# Exploring an antibody interface with orotate phosphoribosyltransferase

A tryptophan on a strand of the target, orotate phosphoribosyltransferase, marks the site addressed by this antibody Fv. Every structure and binding change here is a computed prediction, and none has been observed experimentally.

Target: MKSNELLYELLKINSIKIQIKKPFTWASGWKSPIYFDNRVSLSYPYIRSEIKEHLSNLINKKYKNVDVIAGVATAGIPQSALVADMLKKPLIYVRSKPKSHGMKNMIEGKLEENKKIILIEDLISTGGSSIKAVDALREKSTDILCVISIFSYGFSISERNFEDAKCKSESLFDYDDLISVALDNKFINNDDADSLREWRIDPEKWGEKFT

Starting design: VH: QVQLQESGAELVRPGASVKLSCKASGYTFSLAPINWVKQRPGQGLEWIGNILSAFGLINYNQKFKDKATLTVDKSSNTAYIQLSSPTSEDSAVYYCTRTYKYFTYWGQGTTLTVSA VL: DIQLTQSPALMSASPGEKVTMTCSASSSKYPMYWYQQKPRSSPKPWIYLTSNLASGVPARFSGSGSGTSYSLTISSMEAEDAATYYCQQRRIDSTTFGGGTKLELK

Computed backbone of the complex, before any changes:
């Protein structure tokens, strides 16, 4: 399945939703035309397998020297396990908080020093959860080759955060891919596409028309 | 171009809560964190914390966790820092800063004096 | 926890001298940012991402480093370079400044 076909399937199963006229409200109170829940895709075996294959192919093409696959808990764990099995690589995952007091053991599984790691994430918005996981792994003197996500919004704050961390990130799909696929398959029209582009630039101003 | 306009100098009695403001204009306010930095006379820069309002994210330096409260009024693009129970140790210049890409824009600073 | 140690805390240089100041990170390998501050003024961005000069910064300035050791260098001191210089590193949920290096004109 081609990348644009896979992204279209995610729209069809409501793993990604676009609602411009009645936008979603984030916990912060912000209005968003996008809702992302890739956990929905786990219940669709063919789509789940296509995601696994796209992630695995990206790793084989660009990061063949990987030693360990790591998942960011919790949403990143299922696909990281599938990818690790397909690539015949060890799997670990990184908790959002330490298992016990002392902030030291965020890593589940066995990890040796000096290993090359690909970290799999579900979604990148600010990059915060991914970079915290990177910091935890780096305490073991490991080399994080890349953080690979299924989807990224492409916010400038995320780009700066990854640069500040000296950490590469890549995604199967980004916000521009989403707009293009949604437009080509008539989920949205050109005015909708312009509205979506405005949201990423200034979500607060975009949201003012709904308050 | 990003501009940060801070409130004017304040003179307060010990224990009297104080709230300093920082009004932002220019690029997107909500997608850039607003930081607060303290500088006592003749001393270096201390980071107090930041707020990224679009994502509901607030971070504090542990030293200031019980001293400072950061808020944002989205309608006026104004960030606030409230200092609880001020003492002479809180007498300083307070800067707000905003980072856009690699550049950090600094407000002019607000001088807070806590009288004896 | 990020700790940044700047050295020296105070230094003097005559016009034309080469100046080098350092900033050591305790446990981080993040890029370094540098700021110049003159009396009664806000800090100004000076160097970003370890080695890039901010807009308007004279070419006599340079930044270098990797891992835990970073430096700011002035190839030939000028009177206007007298200031206090601060290093900074950013983490996703925190920011730390060094203690500063005050550079005086001799």

H: and L: mark the binder's heavy and light chains, numbered sequentially along each; unprefixed residues are the target's. Each variant is made from the working design, the best so far, and compared with it.

## I to T at position L:92

Q: L:I92, in CDR-L3, rests against G128, I131, K132 and N161. True or false: threonine strengthens predicted binding.

A: False; predicted binding gets weaker, and no reliable pose emerges. The smaller, more polar side chain probably covers this helical surface less well.

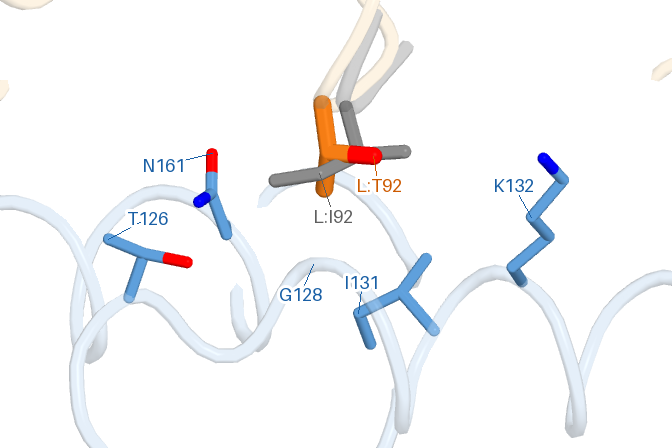
I to T at position L:92 near G128, I131, K132 and N161, with the old side chain gray, the new orange and target residues blue. Only one of the repeated predictions is pictured each time, with dashes for its possible hydrogen bonds; a bond that most other predictions lack is treated as absent in the text.

## S to Y at position H:30

Q: H:S30, in CDR-H1, touches E204. Is the tyrosine variant a predicted improvement?

A: No, it's a step backward. Its placement is uncertain, though a large ring may crowd a spot that accommodates serine.

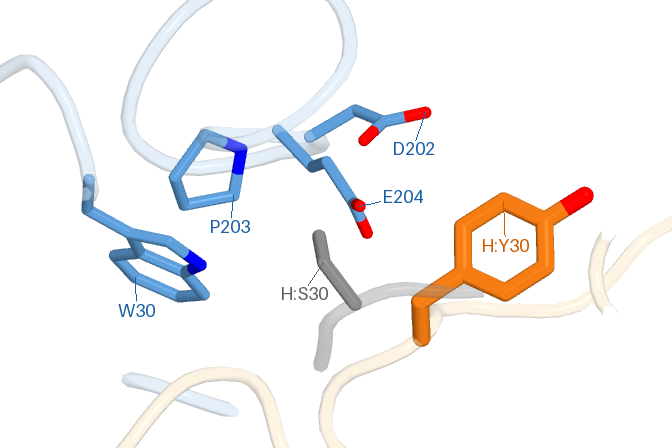
S to Y at position H:30, near W30 and E204.

## F to Y at position H:55

Q: H:F55, in CDR-H2, lies against W26, T126 and F155. Does the tyrosine variant retain less predicted affinity?

A: Yes, it retains less, with no dependable pose. The added hydroxyl may be costly to bury among largely nonpolar neighbors.

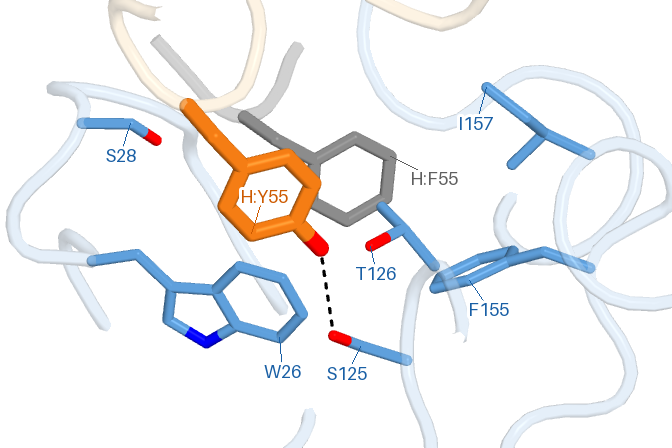
F to Y at position H:55, near W26, T126 and F155.

## F to L at position H:55

Q: H:F55 still meets W26, T126 and F155. True or false: leucine strengthens predicted binding.

A: False; modelled binding weakens and the pose is unresolved. Leucine is hydrophobic but smaller, perhaps supplying too little contact in this design.

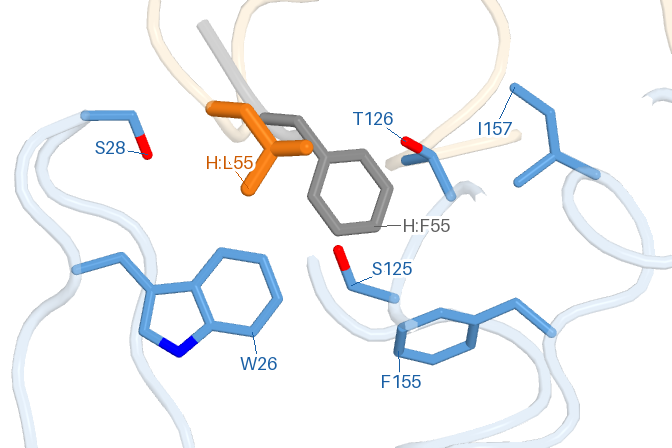
F to L at position H:55, beside W26, T126 and F155.

## A to F at position H:54

Q: H:A54, in CDR-H2, touches W30 and hydrogen-bonds through its backbone to S28. Is phenylalanine expected to improve on the working design?

A: Yes, it's an improvement, and it carries forward. The ring nestles against W26, W30, W199 and P203 while the backbone bond survives. Filling this tryptophan-lined space likely outweighs the loss of framework residue H:K74's contact with E204.

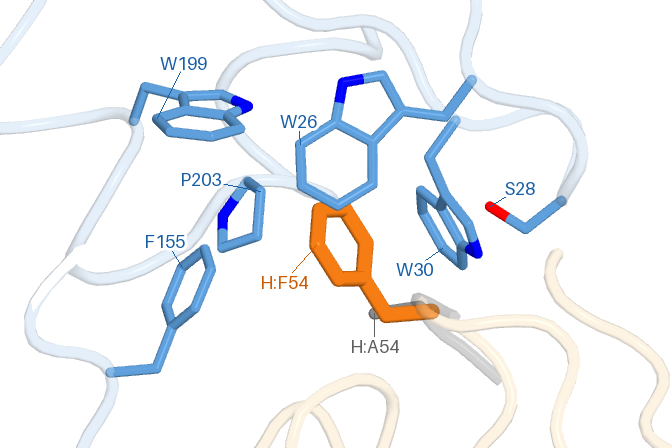
A to F at position H:54, among W26, W30, W199 and P203.

## L to D at position H:31

Q: H:L31, in CDR-H1, leans on P203. Does the aspartate variant retain less predicted affinity?

A: Yes, far less, and it cannot be placed reliably. A carboxylate probably gives up hydrophobic contact and sheds water without finding a compensating partner.

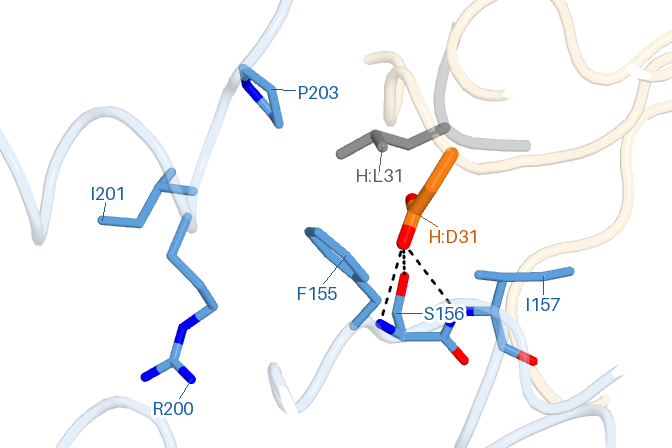
L to D at position H:31, near F155, I157 and P203.

## P to N at position L:31

Q: L:P31, in CDR-L1, contacts D164 and K166. True or false: asparagine strengthens predicted binding.

A: True, predicted binding improves greatly, and this becomes the working design. L:N31 keeps both contacts, hydrogen-bonds to the backbone of E163 and forms a backbone-to-backbone bond with D164. Asparagine offers a side-chain amide and a backbone NH, both absent from proline, which plausibly explains the gain. Nearby, L:L49 reaches E163, while L:Y30 loses its bonds to D135 and R138.

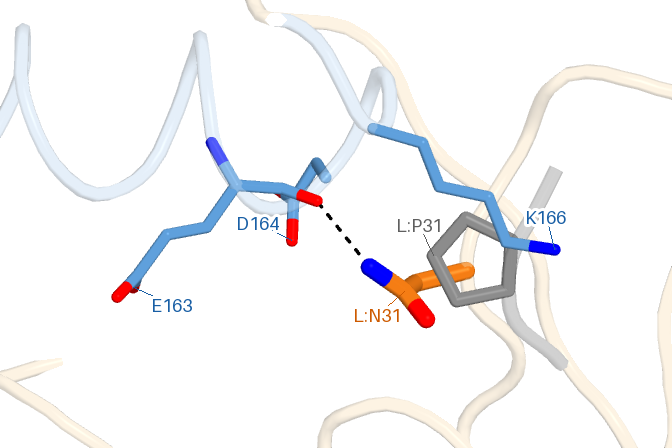
P to N at position L:31, beside E163, D164 and K166.

## F to L at position H:55, beside H:F54

Q: H:F55 now touches T126, F155 and I157. Is the leucine variant a predicted improvement in this setting?

A: No, it's on par, so phenylalanine stays. Leucine contacts W26 and T126. The neighboring H:F54 may make a smaller side chain affordable, although the light chain has also changed since leucine was last tried.

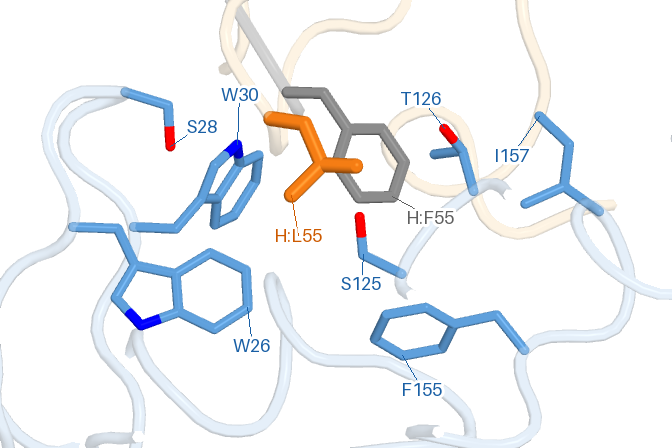
F to L at position H:55, near W26, T126, F155 and I157.

## D to G at position L:93

Q: L:D93, in CDR-L3, forms a salt bridge with K132. Does the glycine variant retain less predicted affinity?

A: No, it retains about the same, and is not adopted. Glycine makes no lasting contact, while L:R91 gains a hydrogen bond to the backbone of D164. Either that compensates, or the salt bridge adds little, as is common where water competes.

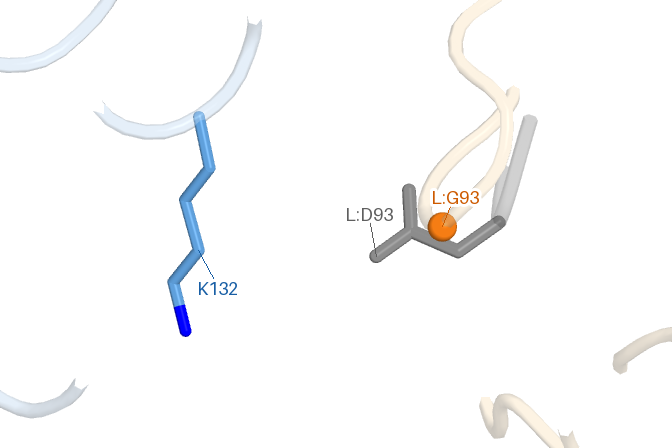
D to G at position L:93, near K132.

## F to H at position H:55

Q: H:F55 sits against T126, F155 and I157. True or false: histidine strengthens predicted binding.

A: False; computed binding gets far weaker, with no trustworthy pose. Taken with the tyrosine and leucine results, this suggests that nonpolar character matters more here than having a ring.

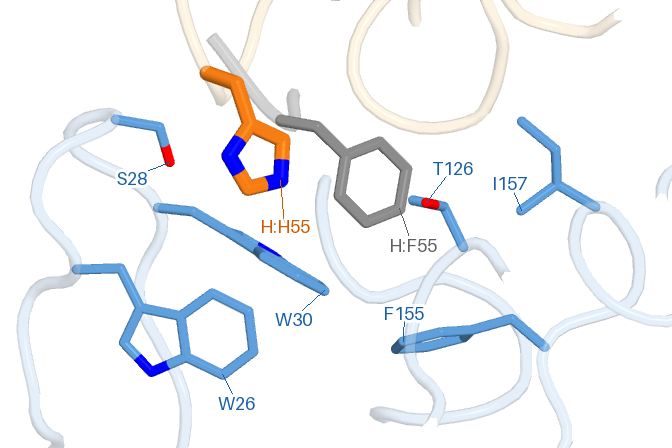
F to H at position H:55, near T126, F155 and I157, with the variant laid onto the earlier design's pose.

## Y to G at position H:27

Q: H:Y27, in CDR-H1, has no consistent target contact. Is the glycine variant a predicted improvement?

A: No, it's on par, and tyrosine stays. Glycine doesn't engage the target either, so the position probably contributes little directly.

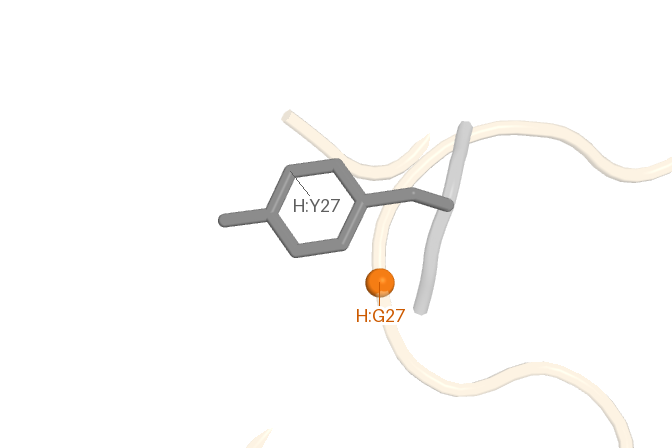
Y to G at position H:27, with the old binder laid onto the new pose and no target residue close enough to draw.

## Y to H at position H:102

Q: H:Y102, in CDR-H3, initially bonded to E163 but has no stable contact in the working design. Does the histidine variant retain less predicted affinity?

A: No, it holds more, and the mutation is kept. H:H102 hydrogen-bonds to E163, suggesting that the shorter ring positions its donor better for this carboxylate. Elsewhere, L:R90 settles against R160 and H:L52 leaves I157.

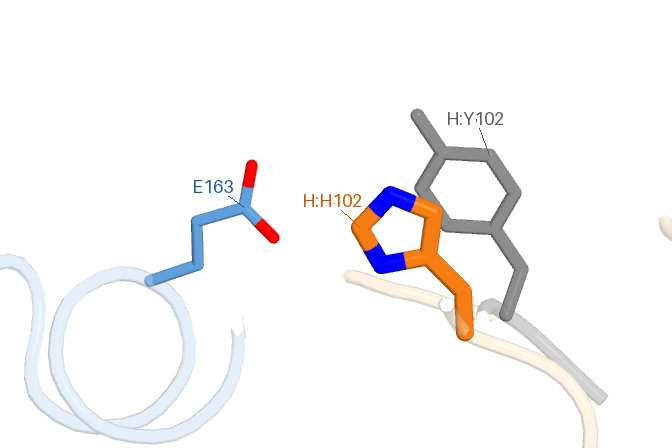
Y to H at position H:102, near E163.

## R to Y at position L:90

Q: L:R90, in CDR-L3, lies against the like-charged R160 and forms a salt bridge with D164. True or false: tyrosine strengthens predicted binding.

A: False; predicted binding gets weaker. Tyrosine touches both residues but cannot make the salt bridge, and H:T99 loses contact with R160. Those losses seem to outweigh any relief from repulsion.

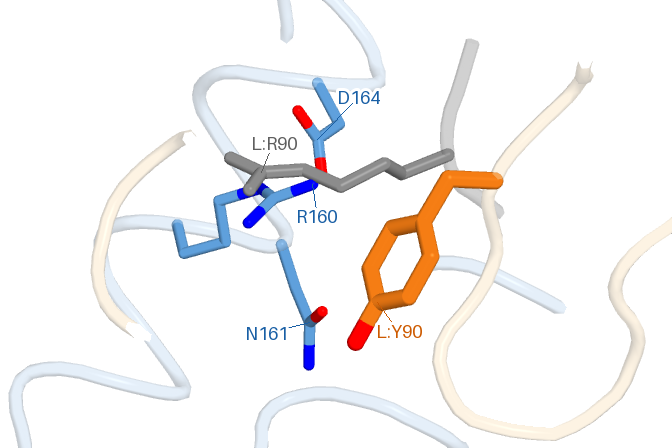
R to Y at position L:90, beside R160 and D164.

## Y to L at position L:30

Q: L:Y30, in CDR-L1, now hydrogen-bonds to D135 and touches D164 and A165. Is the leucine variant a predicted improvement?

A: No, it's on par and is set aside. Leucine bonds only through its backbone, to K166, while H:F55 gains S125 and L:I92 gains I157. L:R90's salt bridge also disappears, so that bridge alone may not explain arginine's advantage over tyrosine.

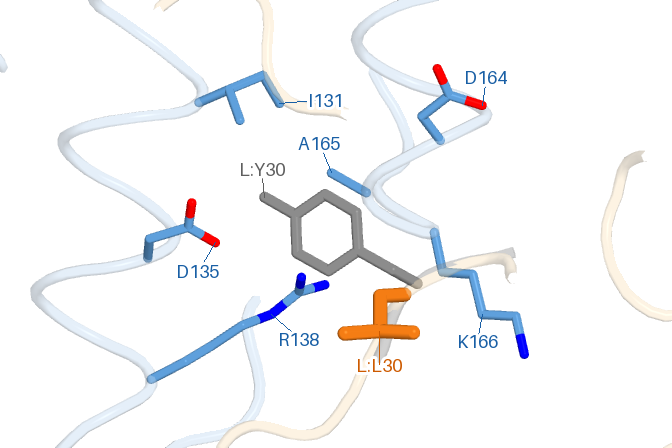
Y to L at position L:30, near D135, D164, A165 and K166.

## Y to S at position L:30

Q: L:Y30 still contacts D135, D164 and A165. Does the serine variant retain less predicted affinity?

A: No, it retains about the same, and tyrosine stays. Serine only grazes D164, A165 and K166. With such different side chains performing alike, the bond to D135 appears dispensable.

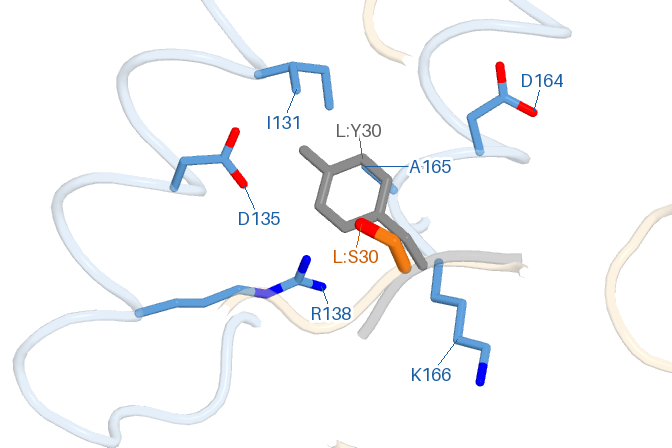
Y to S at position L:30, near D135, D164, A165 and K166.

## The resulting design

The best design combines A to F at position H:54, P to N at position L:31 and Y to H at position H:102. It is predicted to bind far better than the start, with a confidently modelled interface.

Final design: VH: QVQLQESGAELVRPGASVKLSCKASGYTFSLAPINWVKQRPGQGLEWIGNILSFFGLINYNQKFKDKATLTVDKSSNTAYIQLSSPTSEDSAVYYCTRTYKHFTYWGQGTTLTVSA VL: DIQLTQSPALMSASPGEKVTMTCSASSSKYNMYWYQQKPRSSPKPWIYLTSNLASGVPARFSGSGSGTSYSLTISSMEAEDAATYYCQQRRIDSTTFGGGTKLELK

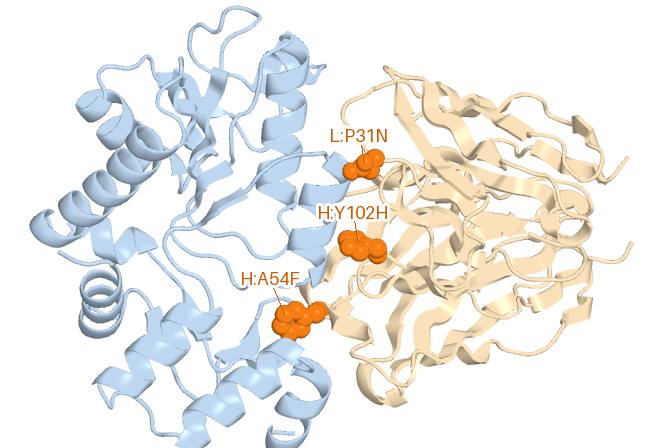
The whole complex, with the target pale blue, the binder pale orange and side chains differing from the start as orange spheres.

## What this target wants

The predictions favor hydrophobic side chains on the tryptophan-rich side: phenylalanine at H:54 against W26, W30, W199 and P203, with phenylalanine at H:55 and leucine at H:31 covering F155. Isoleucine at L:92 suits the surface around I131.

Around E163 and D164, they favor well-placed polar partners: asparagine at L:31 for the target's backbone, histidine at H:102 for E163, and arginine at L:90 despite nearby R160.

The substitutions tried at H:27, L:30 and L:93 make little predicted difference. The modelling argues against polar replacements at H:31, H:55 and L:92, and against tyrosine at H:30 or L:90.